Tuning a minibinder against a GCN5-related acetyltransferase

The target is a GCN5-related N-acetyltransferase from Rhodoferax ferrireducens, and the binder is a helical protein of 76 residues. All structures and binding effects described here are predicted by computer, not measured.

Target sequence: MSLPNPHDAMQSLEQAIACGEVRLQKGRVDPTLWMTVDKPNGEMRLTYVRLEASKVVALVMAIACDPYESKPCFNLGYAVAEPCRRKGYAKEIVKSAIAEMKTGFGGAGIVEFYVEAIVGEDNLASIRVAEQVISTSFNSKPDGFTGVPIRQYLLRVAGDTVIHTPK

Starting design: MLSREELYEKVIEILSNNEIPELEAIFAVGLEVSGYLKGLSKEERKEFWREFIKKLEESGVNRDAYSFFYEYIDDE

The binder sits mainly on its second helix. There, Leu23 and Phe27 meet a largely hydrophobic target surface that includes Met35, Val37, Met44, Leu46, Phe74 and Phe105. Binder Glu24 hydrogen-bonds to target Tyr48, close to the similarly charged Glu100. From the binder's fourth helix, Asp64, Phe68 and Tyr72 reach target Arg23, Asp38 and Lys39, respectively. Each step mutates the binder and is compared with the current lead, the best design up to that point.

1. What does Asp64Glu do in the fourth helix? Result: it ranks higher and becomes the current lead. The aspartate makes a backbone hydrogen bond with target Arg23, whereas glutamate, one carbon longer, forms a salt bridge with it. Binder Glu22 also gains a salt bridge to target Arg28, so the benefit may be shared.

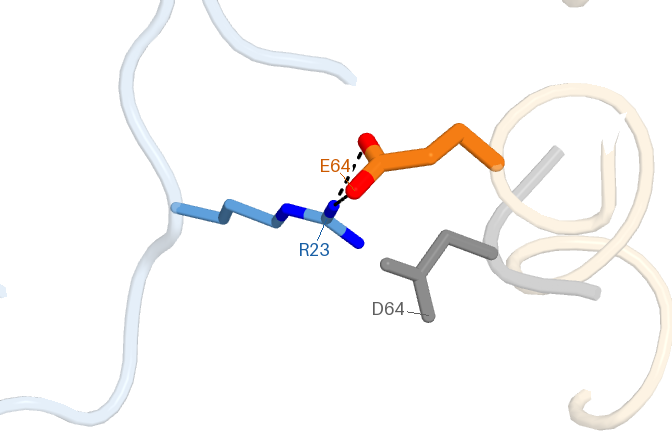
Asp64Glu beside target Arg23, with the old side chain gray, the new one orange and target residues blue, as in all close-ups. Throughout, dashed lines are the polar contacts of just the one model drawn; the text goes by what most predictions agree on, which may be fewer bonds.

2. How does Phe27Asn fare in the second helix? Result: it is predicted to be severely damaging and is dropped. The phenylalanine lies against target Met44, Arg45, Leu46, Ile63, Phe74 and Phe105. With asparagine, the binder cannot be placed reliably, probably because a small polar amide suits this greasy pocket badly.

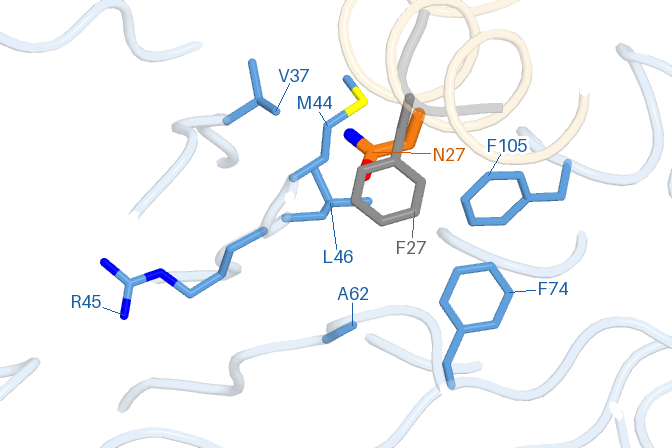
Phe27Asn with target Met44, Leu46, Phe74 and Phe105.

3. What happens with Gly30Ser/Glu64His? Result: the pair ranks lower and is discarded. Serine, in the second helix, makes fuller contact with target Met44 than glycine does, but histidine gives up the salt bridge and only grazes target Arg23. Binder Glu22 also loses its bridge to target Arg28. The missing charge pairs may be the cost, though neither mutation is tested alone.

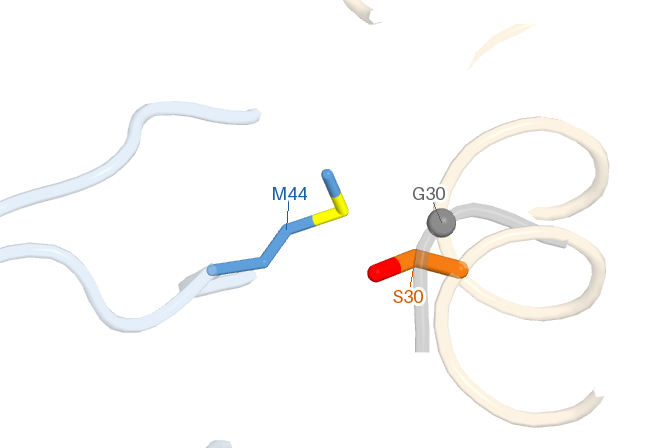
Gly30Ser next to target Met44.

4. What about Glu64Met? Result: this is a poorer predicted binder, so Glu64 stays. Methionine rests against target Arg23 but has no charge to pair with it. That loss may matter here, even though binder Glu71 gains a salt bridge to target Lys39.

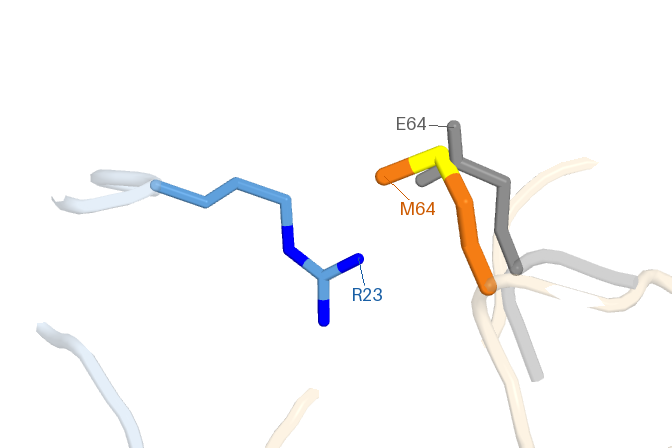
Glu64Met beside target Arg23, with the old binder overlaid on the new pose.

5. How does the pocket respond to Phe27Trp? Result: the design ranks far lower and is rejected. No dependable binding arrangement emerges to replace phenylalanine's contacts. Tryptophan is also aromatic, so its extra bulk is the likely difficulty between target Leu46, Phe74 and Phe105.

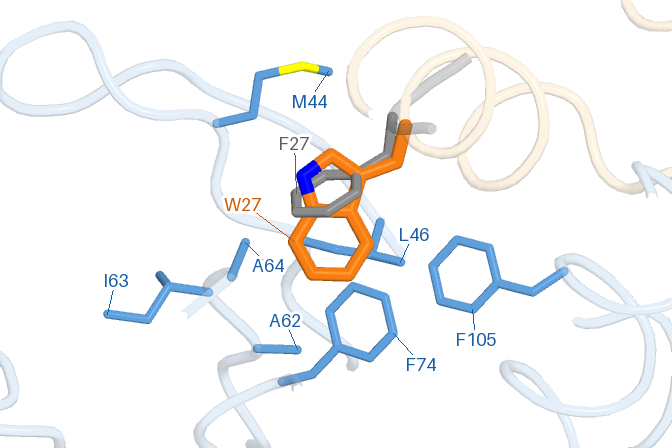
Phe27Trp among target Met44, Leu46, Phe74 and Phe105.

6. What does Glu24Met change in the second helix? Result: it is expected to help, and it joins the current lead. Methionine keeps the contacts with target Met35, Gly104 and Phe105. It forfeits the hydrogen bond to Tyr48 but removes a negative charge from beside Glu100, plausibly a good trade in this design. Binder Ile20 also regains contact with target Gly107 and Ala108.

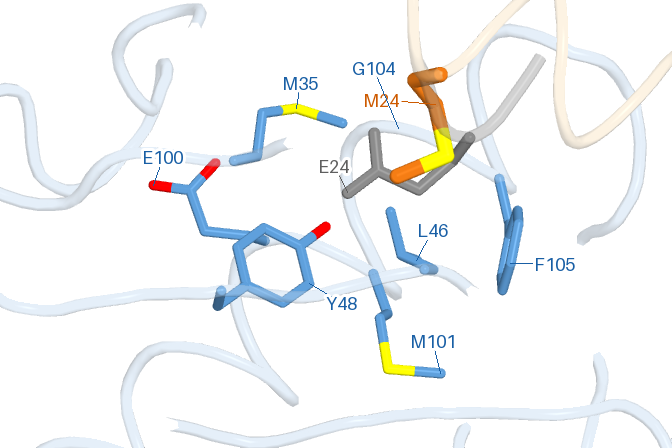
Glu24Met with target Met35, Tyr48, Glu100 and Phe105.

7. How does Met24Glu/Leu31Val compare? Result: it ranks lower, leaving the current lead unchanged. Glutamate recovers the bond to target Tyr48 along with the likely repulsion from Glu100, and loses contact with Gly104 and Phe105. Valine, further along the second helix, still meets target Phe74 and adds Ala64. The decline fits step 6, but the two mutations are not separated here.

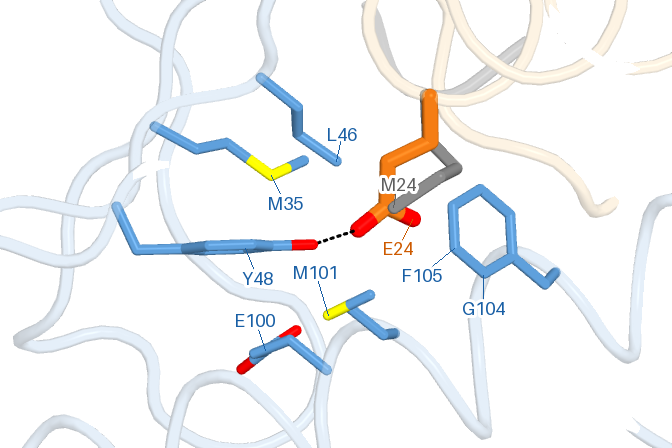
Met24Glu with target Met35, Tyr48, Glu100 and Phe105.

8. What is the effect of Glu64Ile? Result: it is predicted to be tolerated, with no clear gain, and is not kept. In the current lead, Glu64 only brushes target Arg23, while isoleucine sits against it. With no salt bridge to lose, an uncharged residue may cost less than it did in step 4.

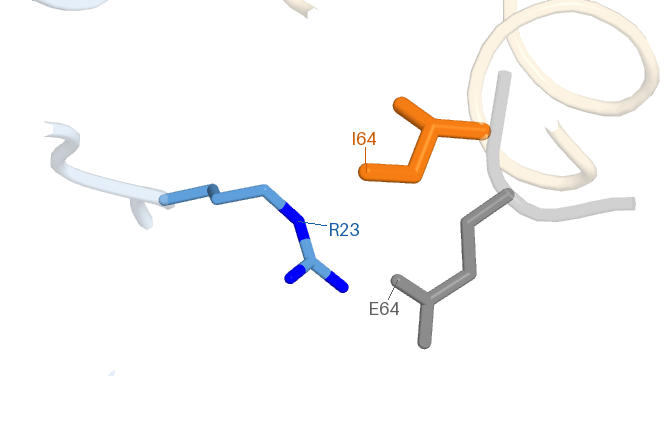
Glu64Ile beside target Arg23.

9. What comes of Ile20Tyr/Met24Tyr? Result: the combination is expected to hurt and is set aside. Tyr20, in the loop before the second helix, reaches target Thr103 and Gly104 but loses Ala108 and a backbone hydrogen bond to Arg28. Tyr24 adds target Leu46 and a hydrogen bond to Tyr48. Meanwhile, binder Leu23 loses its hold on target Arg23 and Gln25, suggesting that the added bulk shifts the helix.

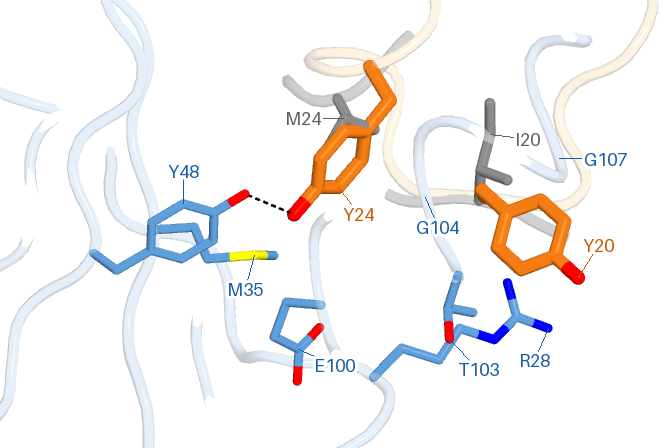
Ile20Tyr/Met24Tyr with target Arg28, Met35, Tyr48 and Gly104.

10. Where does Glu64Phe/Glu71Gln land? Result: it ranks about level with the current lead, which stays. Both mutations lie in the fourth helix. Phenylalanine makes fuller contact with target Arg23, while glutamine loses the salt bridge to target Lys39 and hardly reaches it. The effects could cancel, or both could be small.

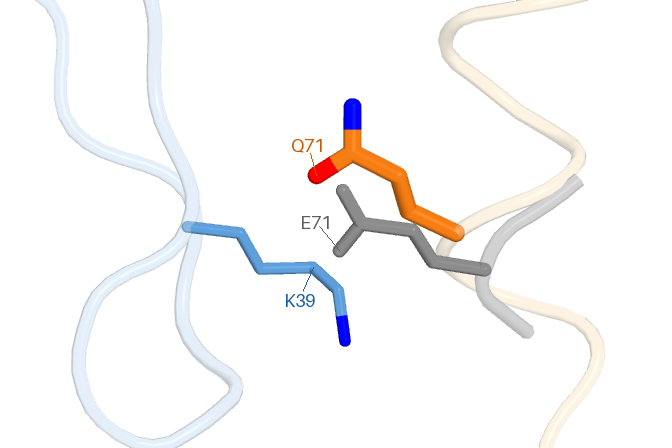
Glu71Gln next to target Lys39.

11. How does Phe27Val fare? Result: the ranking is essentially unchanged, and Phe27 is retained. Valine keeps target Val37 and Phe105 but loses Met44, Arg45, Leu46 and Phe74. Binder Met24, Ile26 and Ala28 pick up target Leu46, Met44 and Phe105, respectively. These neighbors may compensate for a smaller side chain that, unlike asparagine, is still hydrophobic.

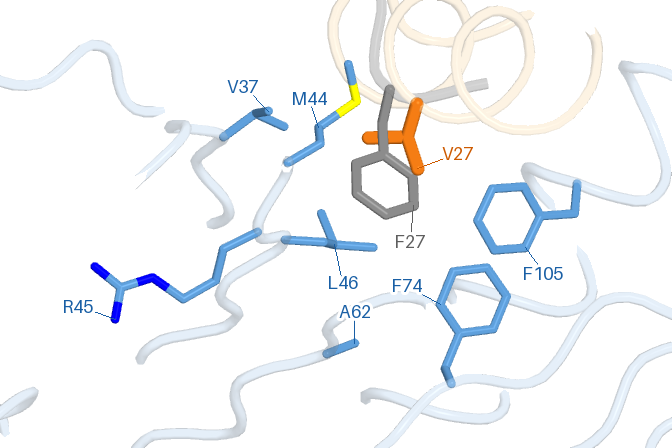
Phe27Val with target Val37, Met44, Leu46, Phe74 and Phe105.

12. What does Leu23Pro do near the start of the second helix? Result: it is predicted to be advantageous and is carried forward. Proline keeps target Gln25, Met35 and Thr36, trades Arg23 for Val37, and loses the backbone hydrogen bond to Gln25. Binder Met24 gains target Leu46, Glu100 and Met101. Proline is often comfortable in a helix's first turn, and its compact ring may let this end settle closer.

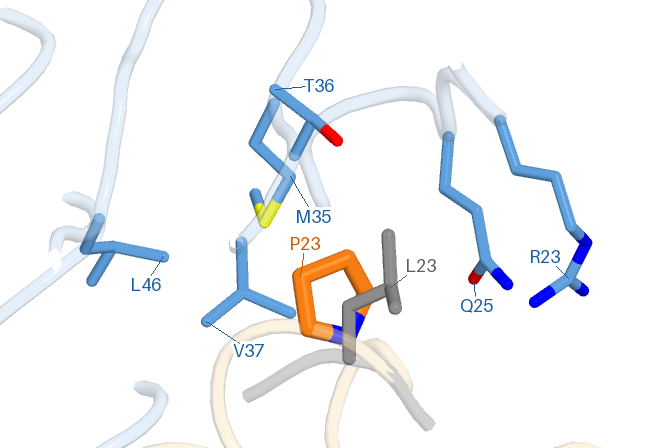
Leu23Pro with target Gln25, Met35, Thr36 and Val37.

13. How does Phe27Trp behave with Pro23 in place? Result: it is a poorer predicted binder and is dropped, though the decline is less severe than in step 5. Tryptophan keeps all of phenylalanine's partners and adds target Ala64. The contacts alone do not explain the loss, but crowding would fit both attempts.

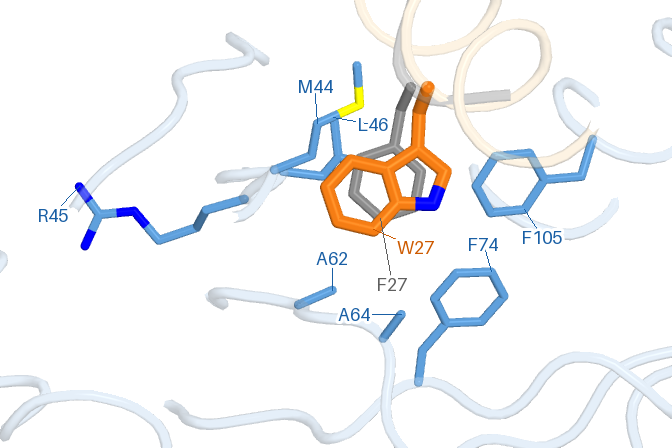
Phe27Trp with target Met44, Leu46, Ala64, Phe74 and Phe105.

14. What follows from Glu71Met? Result: it is predicted to be neutral, so Glu71 remains. Methionine still lies along target Lys39 but cannot form the salt bridge. Together with step 10, this suggests that the charge pair contributes little.

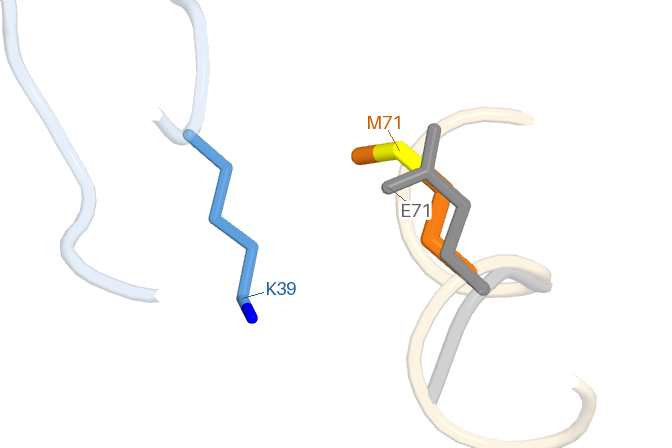
Glu71Met next to target Lys39.

15. How does Ser34Gln/Glu64Tyr perform? Result: it is a better predicted binder and takes over as the current lead. In the second helix, Ser34 has no consistent partner, while glutamine just reaches target Met44. Tyrosine replaces a salt bridge to target Arg23, present again in the preceding lead, with close contact. Aromatic rings often stack well against arginine, but neither mutation can be credited alone.

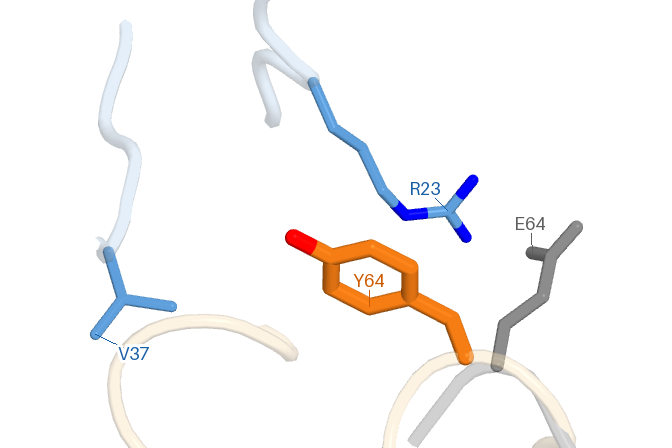
Glu64Tyr with target Arg23 and Val37.

16. What happens with Met24Glu/Gly30Asp? Result: the pair ranks higher and is adopted. Glutamate keeps target Met35, Leu46 and Phe105, loses Met101 and Gly104, and restores the hydrogen bond to Tyr48, despite nearby Glu100. Aspartate rests against target Met44, which glycine only skims, and binder Glu19 gains a salt bridge to target Arg28. Given steps 6 and 7, either Asp30 offsets a cost from Glu24 or the altered surroundings now suit glutamate better.

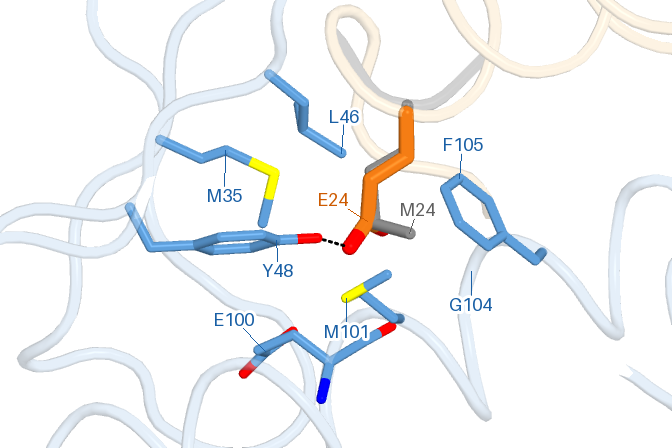
Met24Glu with target Met35, Leu46, Tyr48, Glu100 and Phe105.

17. What does Leu31Val do on its own? Result: it ranks about the same and is not adopted. The shorter valine keeps target Phe74 and loses Pro72, apparently at little cost. This hints that Met24Glu drives the decline in step 7, although the surrounding sequence differs.

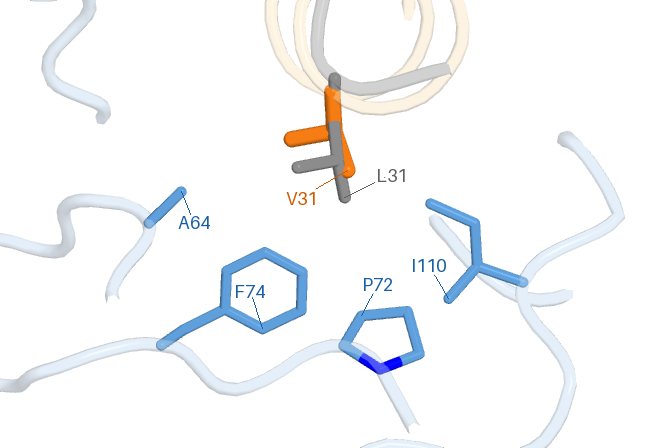
Leu31Val with target Ala64, Pro72, Phe74 and Ile110.

The best design overall comes from step 16. It ranks far higher than the start, and its interface is predicted with confidence. It carries Leu23Pro/Gly30Asp/Ser34Gln/Asp64Tyr, with position 24 back at its original glutamate.

Final design: MLSREELYEKVIEILSNNEIPEPEAIFAVDLEVQGYLKGLSKEERKEFWREFIKKLEESGVNRYAYSFFYEYIDDE

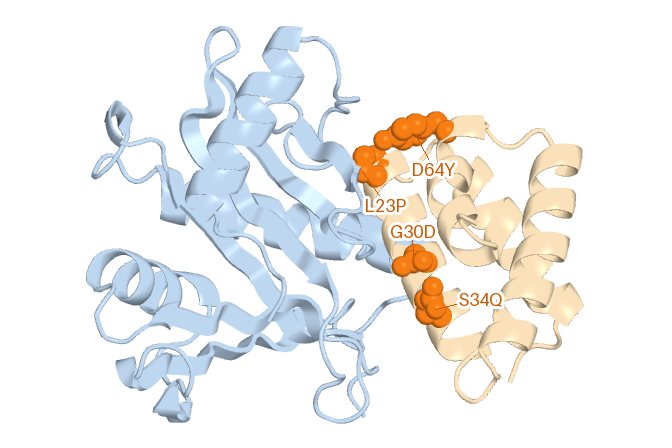
The final complex, with the target pale blue, the binder pale orange and side chains that differ from the start as orange spheres.

What does this target want from a binder? The predictions favor an interface carried by the second helix, with a hydrophobic residue at position 27 facing target Met44, Leu46, Phe74 and Phe105. Phenylalanine fits and valine is tolerated, while polar asparagine and bulky tryptophan are best avoided. Proline is favored at binder position 23, against target Met35, Thr36 and Val37, and either leucine or valine serves at 31, beside target Phe74.

Binder position 24 depends on context. Methionine avoids the like charge of target Glu100, while glutamate bonds to Tyr48 and is favored in combination with binder Asp30. Placing tyrosines at both 20 and 24 is predicted to hurt.

Along the fourth helix, the predictions favor a residue at 64 that engages target Arg23, either glutamate or, together with binder Gln34, tyrosine. Methionine there ranks lower than a salt-bridging glutamate. The charge at binder position 71, opposite target Lys39, appears dispensable.